The nanobody in this study covers a largely helical surface of a MerR family transcriptional regulator from Pseudomonadota, possibly a single domain of that protein. Leucines, phenylalanines and a valine make much of the patch hydrophobic, with arginines and aspartates alongside.

Target: MTQEHIALSLEETRLTVDELSVSCTVSREWIVQHVQAGVLLADPSPDPSGWGFSGRDLLRVRRLYALERDFDANPELAGLVADLFDELERLRGRLRRAGLPVD

Starting nanobody: QVQLQESGGGLVQAGGSLRLSCAASGSNISNWLAGWYRQAPGKQREFVAISLGSITISAGSVKGRFTISRDNAKNTVYLQMNSLEPEDTAVYYCNVFREDRGYWGQGTQVTVSA

Predicted starting complex, target first:
Amino acid sequence: MTQEHIALSLEETRLTVDELSVSCTVSREWIVQHVQAGVLLADPSPDPSGWGFSGRDLLRVRRLYALERDFDANPELAGLVADLFDELERLRGRLRRAGLPVD
Amino acid sequence: QVQLQESGGGLVQAGGSLRLSCAASGSNISNWLAGWYRQAPGKQREFVAISLGSITISAGSVKGRFTISRDNAKNTVYLQMNSLEPEDTAVYYCNVFREDRGYWGQGTQVTVSA
């Protein structure tokens, strides 16, 4: 199993708001607020019960919640920092595949 | 576990400068998210500046006056505070964060007199 194979599995996972809430131990209201703030993206639906999320969204929710809890970030700052972490990991992955040192 | 110790606070006249230090022990924090926050009496703690890799972001109220930086050899994060104003009076806190966990220092008092 490669990292690429794991990533594809995460993208193929479909979760409802309730499933995401249970999996990440955050309230349904928390999820709705973060979608409305634009820091989480859901498959569109007029009603939150129809929203869909991927396994990547599960990982992002866990990070946003931890940043808000332990770094005192408001949702907008948490979203920005989460995006920065994602970009850093992407760049580190490119360096590893090119055989260059990463720190 | 990581422990953080802030220092460098004190009393300074308006227009003056201070440099705060946040020394970490227990882990190397060179690649961690680091930040400075402050809390004035009776107010909520507010964001001042963060550093992640080469990226820094500052709150609008301190932009251009305060600069976050690091000395990775000393495992230390700094906040250079210039052109201080009485409104900057607060306890300043250091925070570092990795993965799903953050750590706070105990704070250092900065008092800016008119």
């Amino acid at each position: 199993m490669t990292q690429e194979h794991i990533a594809l599995s995460l993208e193929e996972t479909r979760l409802t708001v309730d499933e995401l809430s249970v999996s990440c131990t955050v309230s349904r209201e928390w999820i709705v607020q973060h979608v409305q703030a634009g820091v989480l993206l859901a498959d569109p639906s007029p009603d939150p019960s129809g929203w869909g999320f991927s396994g990547r969204d599960l990982l992002r929710v866990r990070r946003l919640y931890a940043l808000e809890r332990d770094f005192d970030a408001n949702p907008e700052l948490a979203g920005l920092v989460a995006d920065l972490f994602d970009e850093l990991e992407r760049l580190r992955g490119r360096l590893r595949r090119a055989g260059l040192p990463v720190d | 576990q990581v422990q953080l110790q802030e220092s460098g606070g004190g009393l300074v006249q308006a227009g003056g400068s201070l440099r705060l230090s946040c020394a970490a022990s227990g882990s190397n924090i060179s690649n961690w998210l680091a930040g400075w926050y402050r809390q004035a009496p009776g107010k909520q703690r507010e964001f001042v500046a963060i550093s992640l890799g080469s990226i820094t972001i500052s709150a609008g109220s301190v932009k251009g006056r305060f600069t976050i930086s690091r000395d990775n050899a000393k495992n230390t994060v700094y906040l250079q505070m210039n052109s201080l104003e009485p409104e900057d009076t607060a306890v300043y806190y250091c925070n570092v964060f990795r993965e799903d966990r953050g750590y706070w220092g105990q704070g250092t008092q900065v008092t800016v007199s008119a």

Every structure and binding outcome here is a computed prediction, not a measurement. Each round makes one swap in the running best, which is initially the starting nanobody. Residues are numbered sequentially along each chain, not by an antibody scheme.

## Round 1: Ile50 to Trp

The Ile50 to Trp variant is predicted to bind less avidly than the running best. In CDR2, isoleucine rests against the target's Phe71. With tryptophan there is no reliable placement of the nanobody, which suggests that the bulky indole fits poorly where a compact aliphatic group sits.

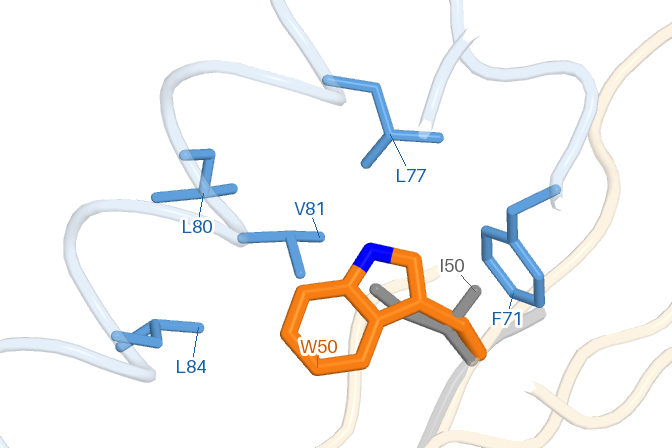
Ile50 to Trp near target Phe71, Leu77 and Val81, with the old side chain gray, the new one orange and target residues blue. Dashes in these pictures mark polar contacts in a single prediction; the text follows the consensus of the predictions, so the two can differ.

## Round 2: Leu33 to Asn

With Leu33 changed to Asn, predicted affinity sinks below the running best. This CDR1 leucine touches the target's Phe71 and Val81, and the variant's docking is uncertain. Asparagine is similar in size, but its amide would find no hydrogen-bond partner in those side chains.

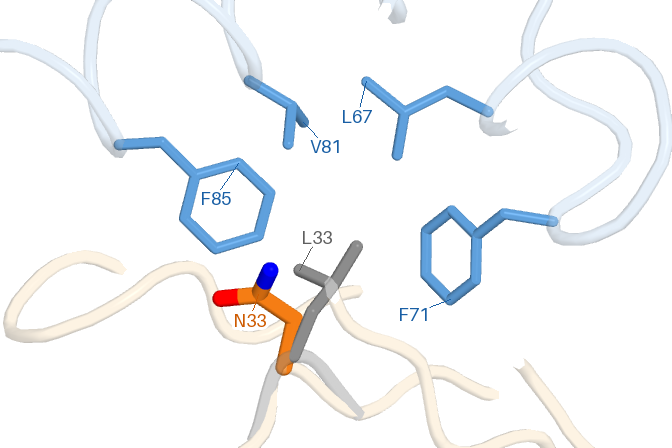
Leu33 to Asn, laid onto the earlier pose, near target Phe71 and Val81.

## Round 3: Asn95 to Arg

Asn95 to Arg gives a binder that is modelled as looser than the running best. At the base of CDR3, asparagine hydrogen-bonds to the backbone of target Asp70 and lies against Phe71. Arginine yields no dependable complex despite the nearby acid, perhaps because it is too long for this close backbone contact.

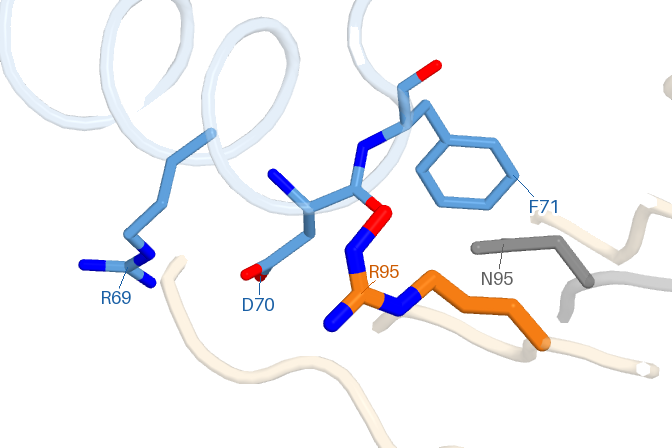
Asn95 to Arg beside target Arg69, Asp70 and Phe71.

## Round 4: Asn95 to Asp

Asn95 to Asp is predicted to be detrimental to binding, and the binding mode becomes unclear. Aspartate keeps asparagine's shape but cannot donate a hydrogen bond to a backbone carbonyl, and it brings negative charge toward the target's Asp70. Either could account for the loss.

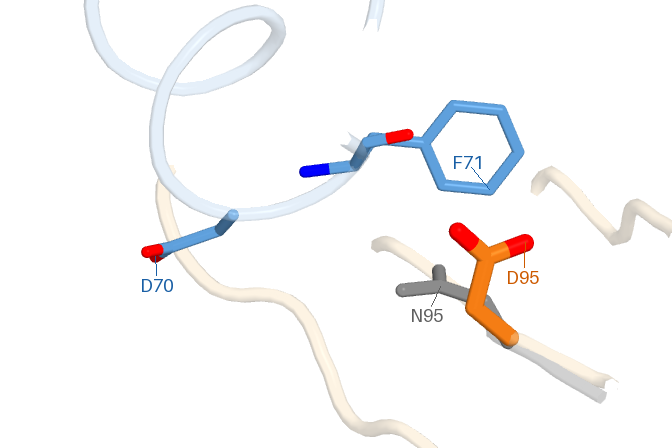
Asn95 to Asp beside target Asp70 and Phe71.

## Round 5: Leu33 to Met

The Leu33 to Met variant is expected to bind less avidly than the running best. Methionine is hydrophobic too, yet no trustworthy arrangement replaces leucine's contacts with target Phe71 and Val81. Taken with the asparagine result, this suggests that both branched shape and nonpolar character matter.

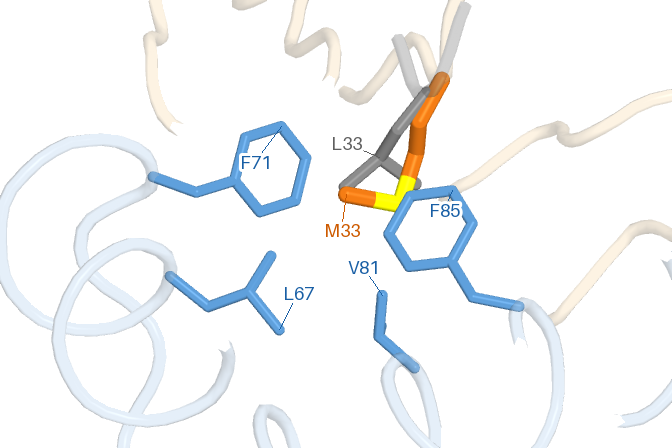
Leu33 to Met among target Leu67, Phe71, Val81 and Phe85.

## Round 6: Asn95 to Tyr

Swapping Asn95 to Tyr lowers the computed affinity. A ring might in principle stack on the target's Phe71, but the complex is poorly defined. Long, acidic and aromatic replacements all fall short, consistent with a need for a small, neutral hydrogen-bond donor.

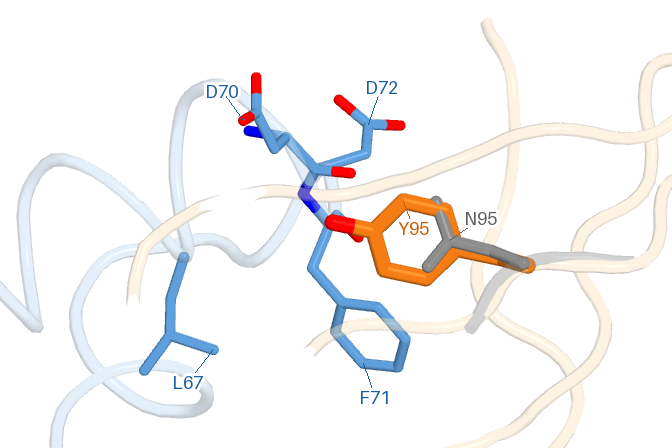
Asn95 to Tyr, laid onto the earlier pose, near target Asp70, Phe71 and Asp72.

## Round 7: Leu52 to Tyr

Leu52 to Tyr is expected to leave the binder looser than the running best. This CDR2 leucine nestles against the target's Leu84, Phe85 and Leu88, whereas the variant finds no convincing position. Tyrosine's rigid ring and polar tip may be awkward in that nonpolar cluster.

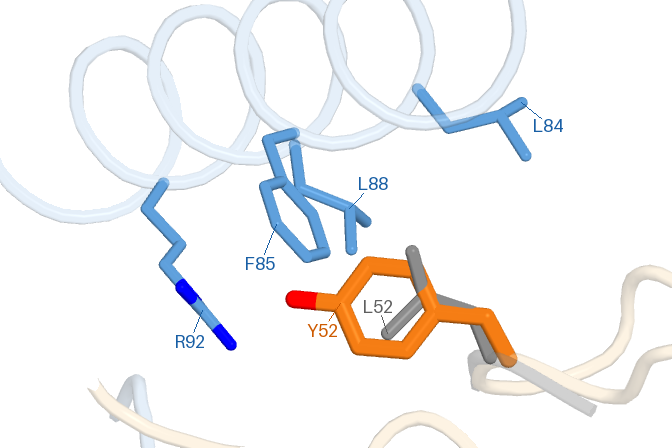
Leu52 to Tyr near target Leu84, Phe85, Leu88 and Arg92.

## Round 8: Asp100 to Leu

Asp100 to Leu is predicted to be beneficial for binding, and the variant becomes the running best. In CDR3, aspartate offers only a backbone hydrogen bond to target Arg69. Leucine keeps that bond and adds packing against the target's Arg63 and Ala66. An acid might seem the natural partner for arginines, but their hydrocarbon stems also offer nonpolar surface, which plausibly explains the gain.

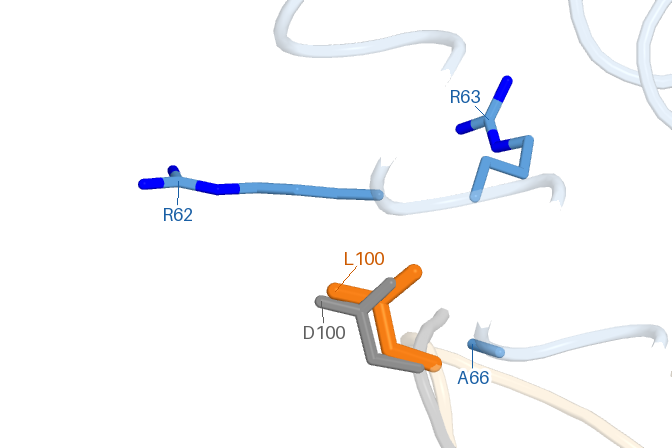
Asp100 to Leu beside target Arg62, Arg63 and Ala66.

## Round 9: Gly53 to Ala

The Gly53 to Ala variant is predicted to bind more avidly than the running best, and it is carried forward with Leu100. This CDR2 glycine has no lasting contact, while alanine's methyl reaches the target's Leu88. Elsewhere, the nanobody's Asn95 gains a hydrogen bond to the backbone of target Phe71. The added packing, a stiffer loop or both may be responsible.

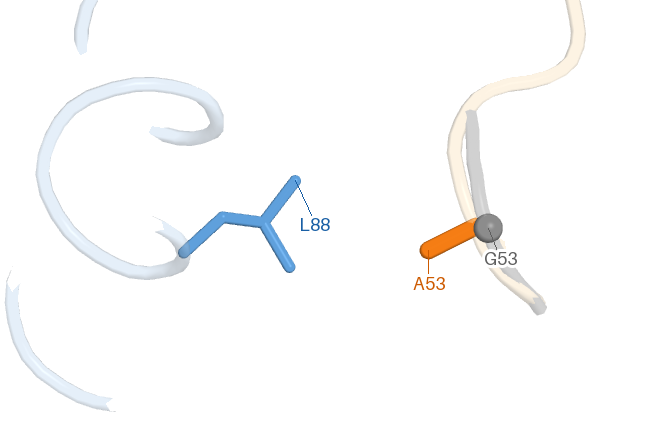
Gly53 to Ala beside target Leu88.

## Round 10: Phe97 to Ile

With Phe97 changed to Ile, modelled affinity falls far below the running best. The CDR3 ring spans the target's Ala66, Leu67, Asp70, Phe71 and Phe85. Isoleucine leaves the docking unresolved, presumably because it lacks the reach and flat face to cover that area.

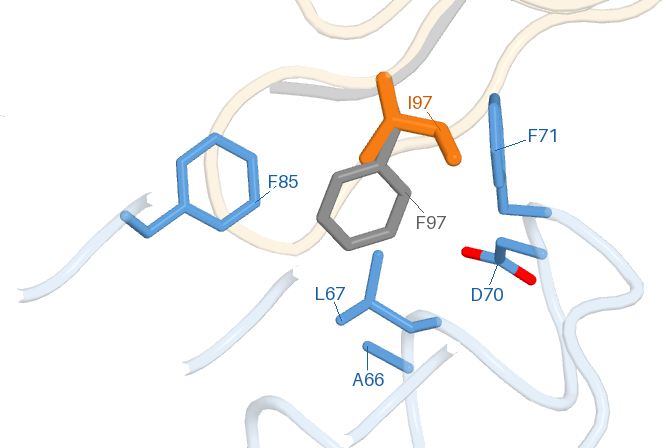
Phe97 to Ile, laid onto the earlier pose, near target Leu67, Phe71 and Phe85.

## Round 11: Leu33 to Trp

Leu33 to Trp gives a binder that is predicted to be much looser than the running best. Leucine's fit against target Phe71 and Val81 gives way to an uncertain complex. The indole may crowd the site, which appears to prefer leucine's shape over polar, flexible or larger alternatives.

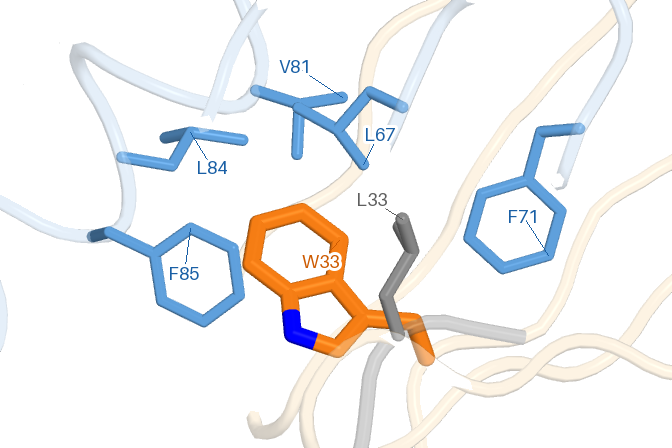
Leu33 to Trp among target Leu67, Phe71, Val81 and Phe85.

## Round 12: Gly102 to Ser

Gly102 to Ser is expected to be very detrimental to binding. In the running best, this CDR3 glycine hydrogen-bonds through its backbone to the target's Asp70. Serine could in principle do the same, yet no credible docking emerges. The position may lack room for a side chain or require a backbone conformation that favors glycine.

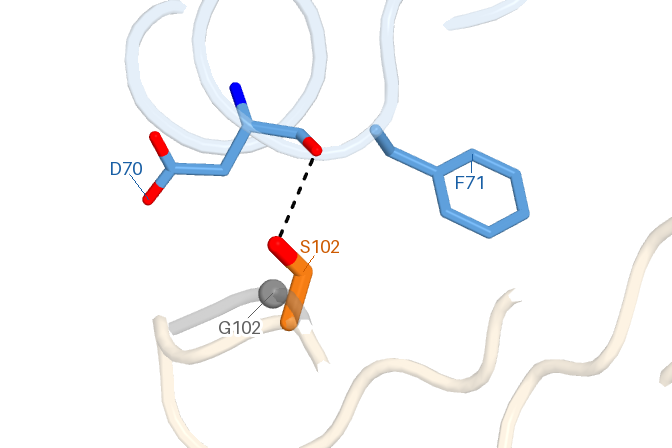
Gly102 to Ser beside target Asp70 and Phe71.

## Round 13: Val96 to Thr

The Val96 to Thr variant is expected to bind more avidly and becomes the running best, retaining Leu100 and Ala53. Threonine replaces a methyl with a hydroxyl while preserving the branched shape. Both residues only graze the target's Phe71 from CDR3, so the contacts do not explain the gain.

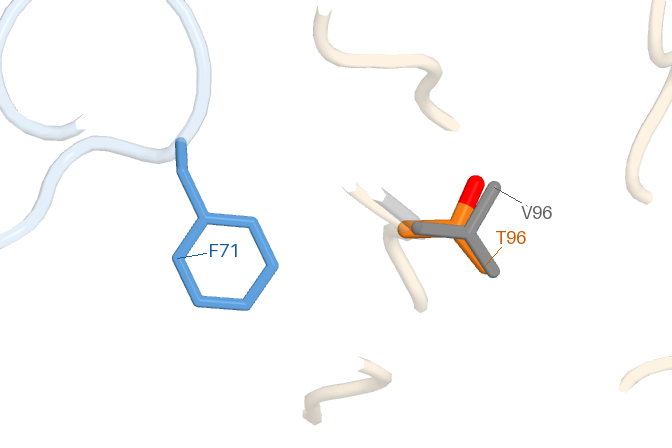
Val96 to Thr near target Phe71.

## Round 14: Phe97 to Pro

Swapping Phe97 to Pro sends predicted affinity far below the running best. The ring that stretches from target Ala66 to Phe85 is gone, and the nanobody has no well-defined seat. As with isoleucine, lost aromatic surface is a likely cause, and proline may also distort the backbone.

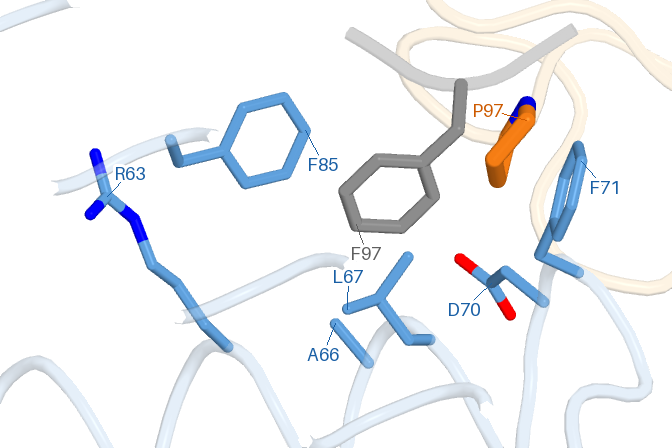
Phe97 to Pro, laid onto the earlier pose, near target Ala66, Leu67, Phe71 and Phe85.

## Round 15: Gly102 to Leu

With Gly102 changed to Leu, the binder is modelled as far looser than the running best. The complex is too uncertain to show whether the backbone bond to target Asp70 survives. Since a small polar group and a larger nonpolar one both fare badly, having any side chain here may be the difficulty.

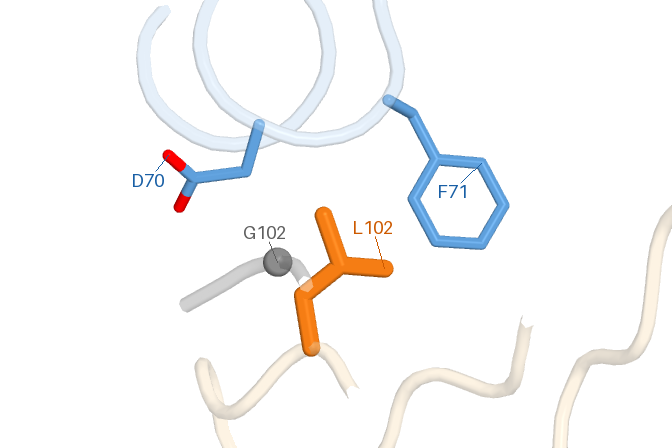
Gly102 to Leu beside target Asp70 and Phe71.

## Round 16: Ile50 to Lys

Ile50 to Lys is predicted to harm binding severely. Isoleucine's contact with target Phe71 is replaced by no dependable arrangement. Burying a charge there would be costly, and together with the tryptophan result this points to a site suited to compact hydrocarbon.

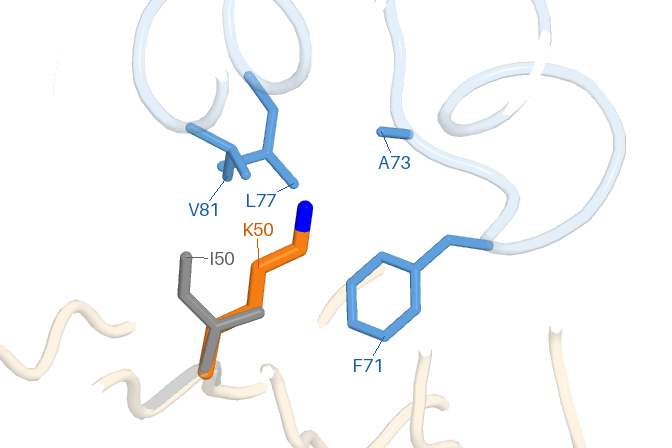
Ile50 to Lys, laid onto the earlier pose, near target Phe71, Ala73, Leu77 and Val81.

## Round 17: Asn31 to Lys

The Asn31 to Lys variant is expected to bind about as well as the running best, and it is not kept. In CDR1, asparagine just brushes the target's Asp103, while lysine lies against it without a salt bridge. Water may screen the charges, leaving little to gain.

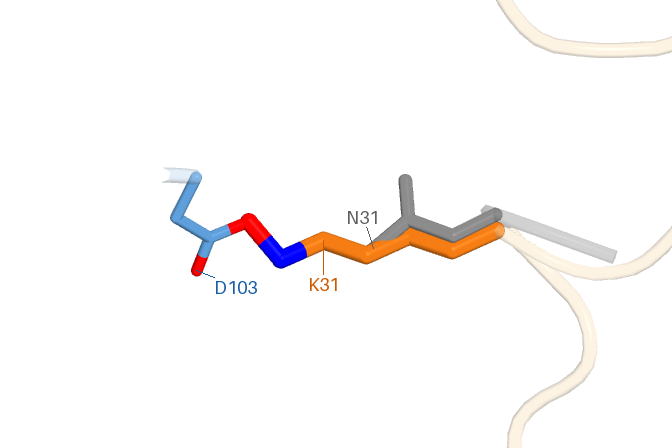
Asn31 to Lys beside target Asp103.

## The resulting design

The overall best combines Asp100 to Leu, Gly53 to Ala and Val96 to Thr. It is predicted to bind far better than the starting nanobody, through a confidently modelled interface.

Final nanobody: QVQLQESGGGLVQAGGSLRLSCAASGSNISNWLAGWYRQAPGKQREFVAISLASITISAGSVKGRFTISRDNAKNTVYLQMNSLEPEDTAVYYCNTFRELRGYWGQGTQVTVSA

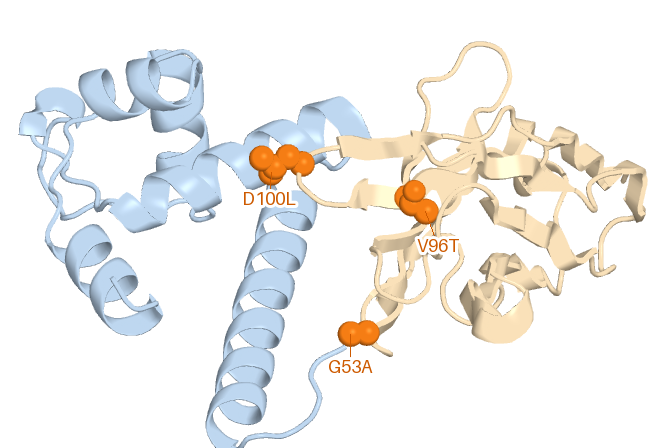
The final complex, with the target pale blue, the nanobody pale orange and the side chains that differ from the start as orange spheres.

## What the target favors

The predictions center on the target's Phe71, enclosed by the nanobody's Leu33, Tyr37, Ile50, Asn95, Phe97 and Trp104. They favor branched aliphatic side chains at binder positions 33 and 50, and an aromatic ring at 97. Position 95 suits a small, neutral amide, which in the final design bonds to the backbone of target Phe71. Position 102 suits glycine, whose backbone bonds to target Asp70.

The target's helical stretch from Leu77 to Leu88 takes nonpolar partners: Phe47, Leu52, Ala53, Ile55 and Ile57. Framework residues supply polar anchors, with Tyr37 and Trp104 bonding to the target's backbone and Arg45 forming a salt bridge with its Asp72. The roles of Tyr37, Arg45, Phe47, Ile55, Ile57 and Trp104 rest on modelled contacts alone, since none is swapped.

At the margins, the predictions favor modest hydrophobic additions: alanine at 53 against target Leu88, and leucine at 100, which ends up against target Arg62, Arg63 and Ala66. Threonine at 96 is also preferred, for no evident reason. They disfavor bulky rings at 33, 50, 52 and 95, charges at 50 and 95, loss of the ring at 97, and side chains at 102. Around Phe71, even a conservative replacement can cost predicted affinity.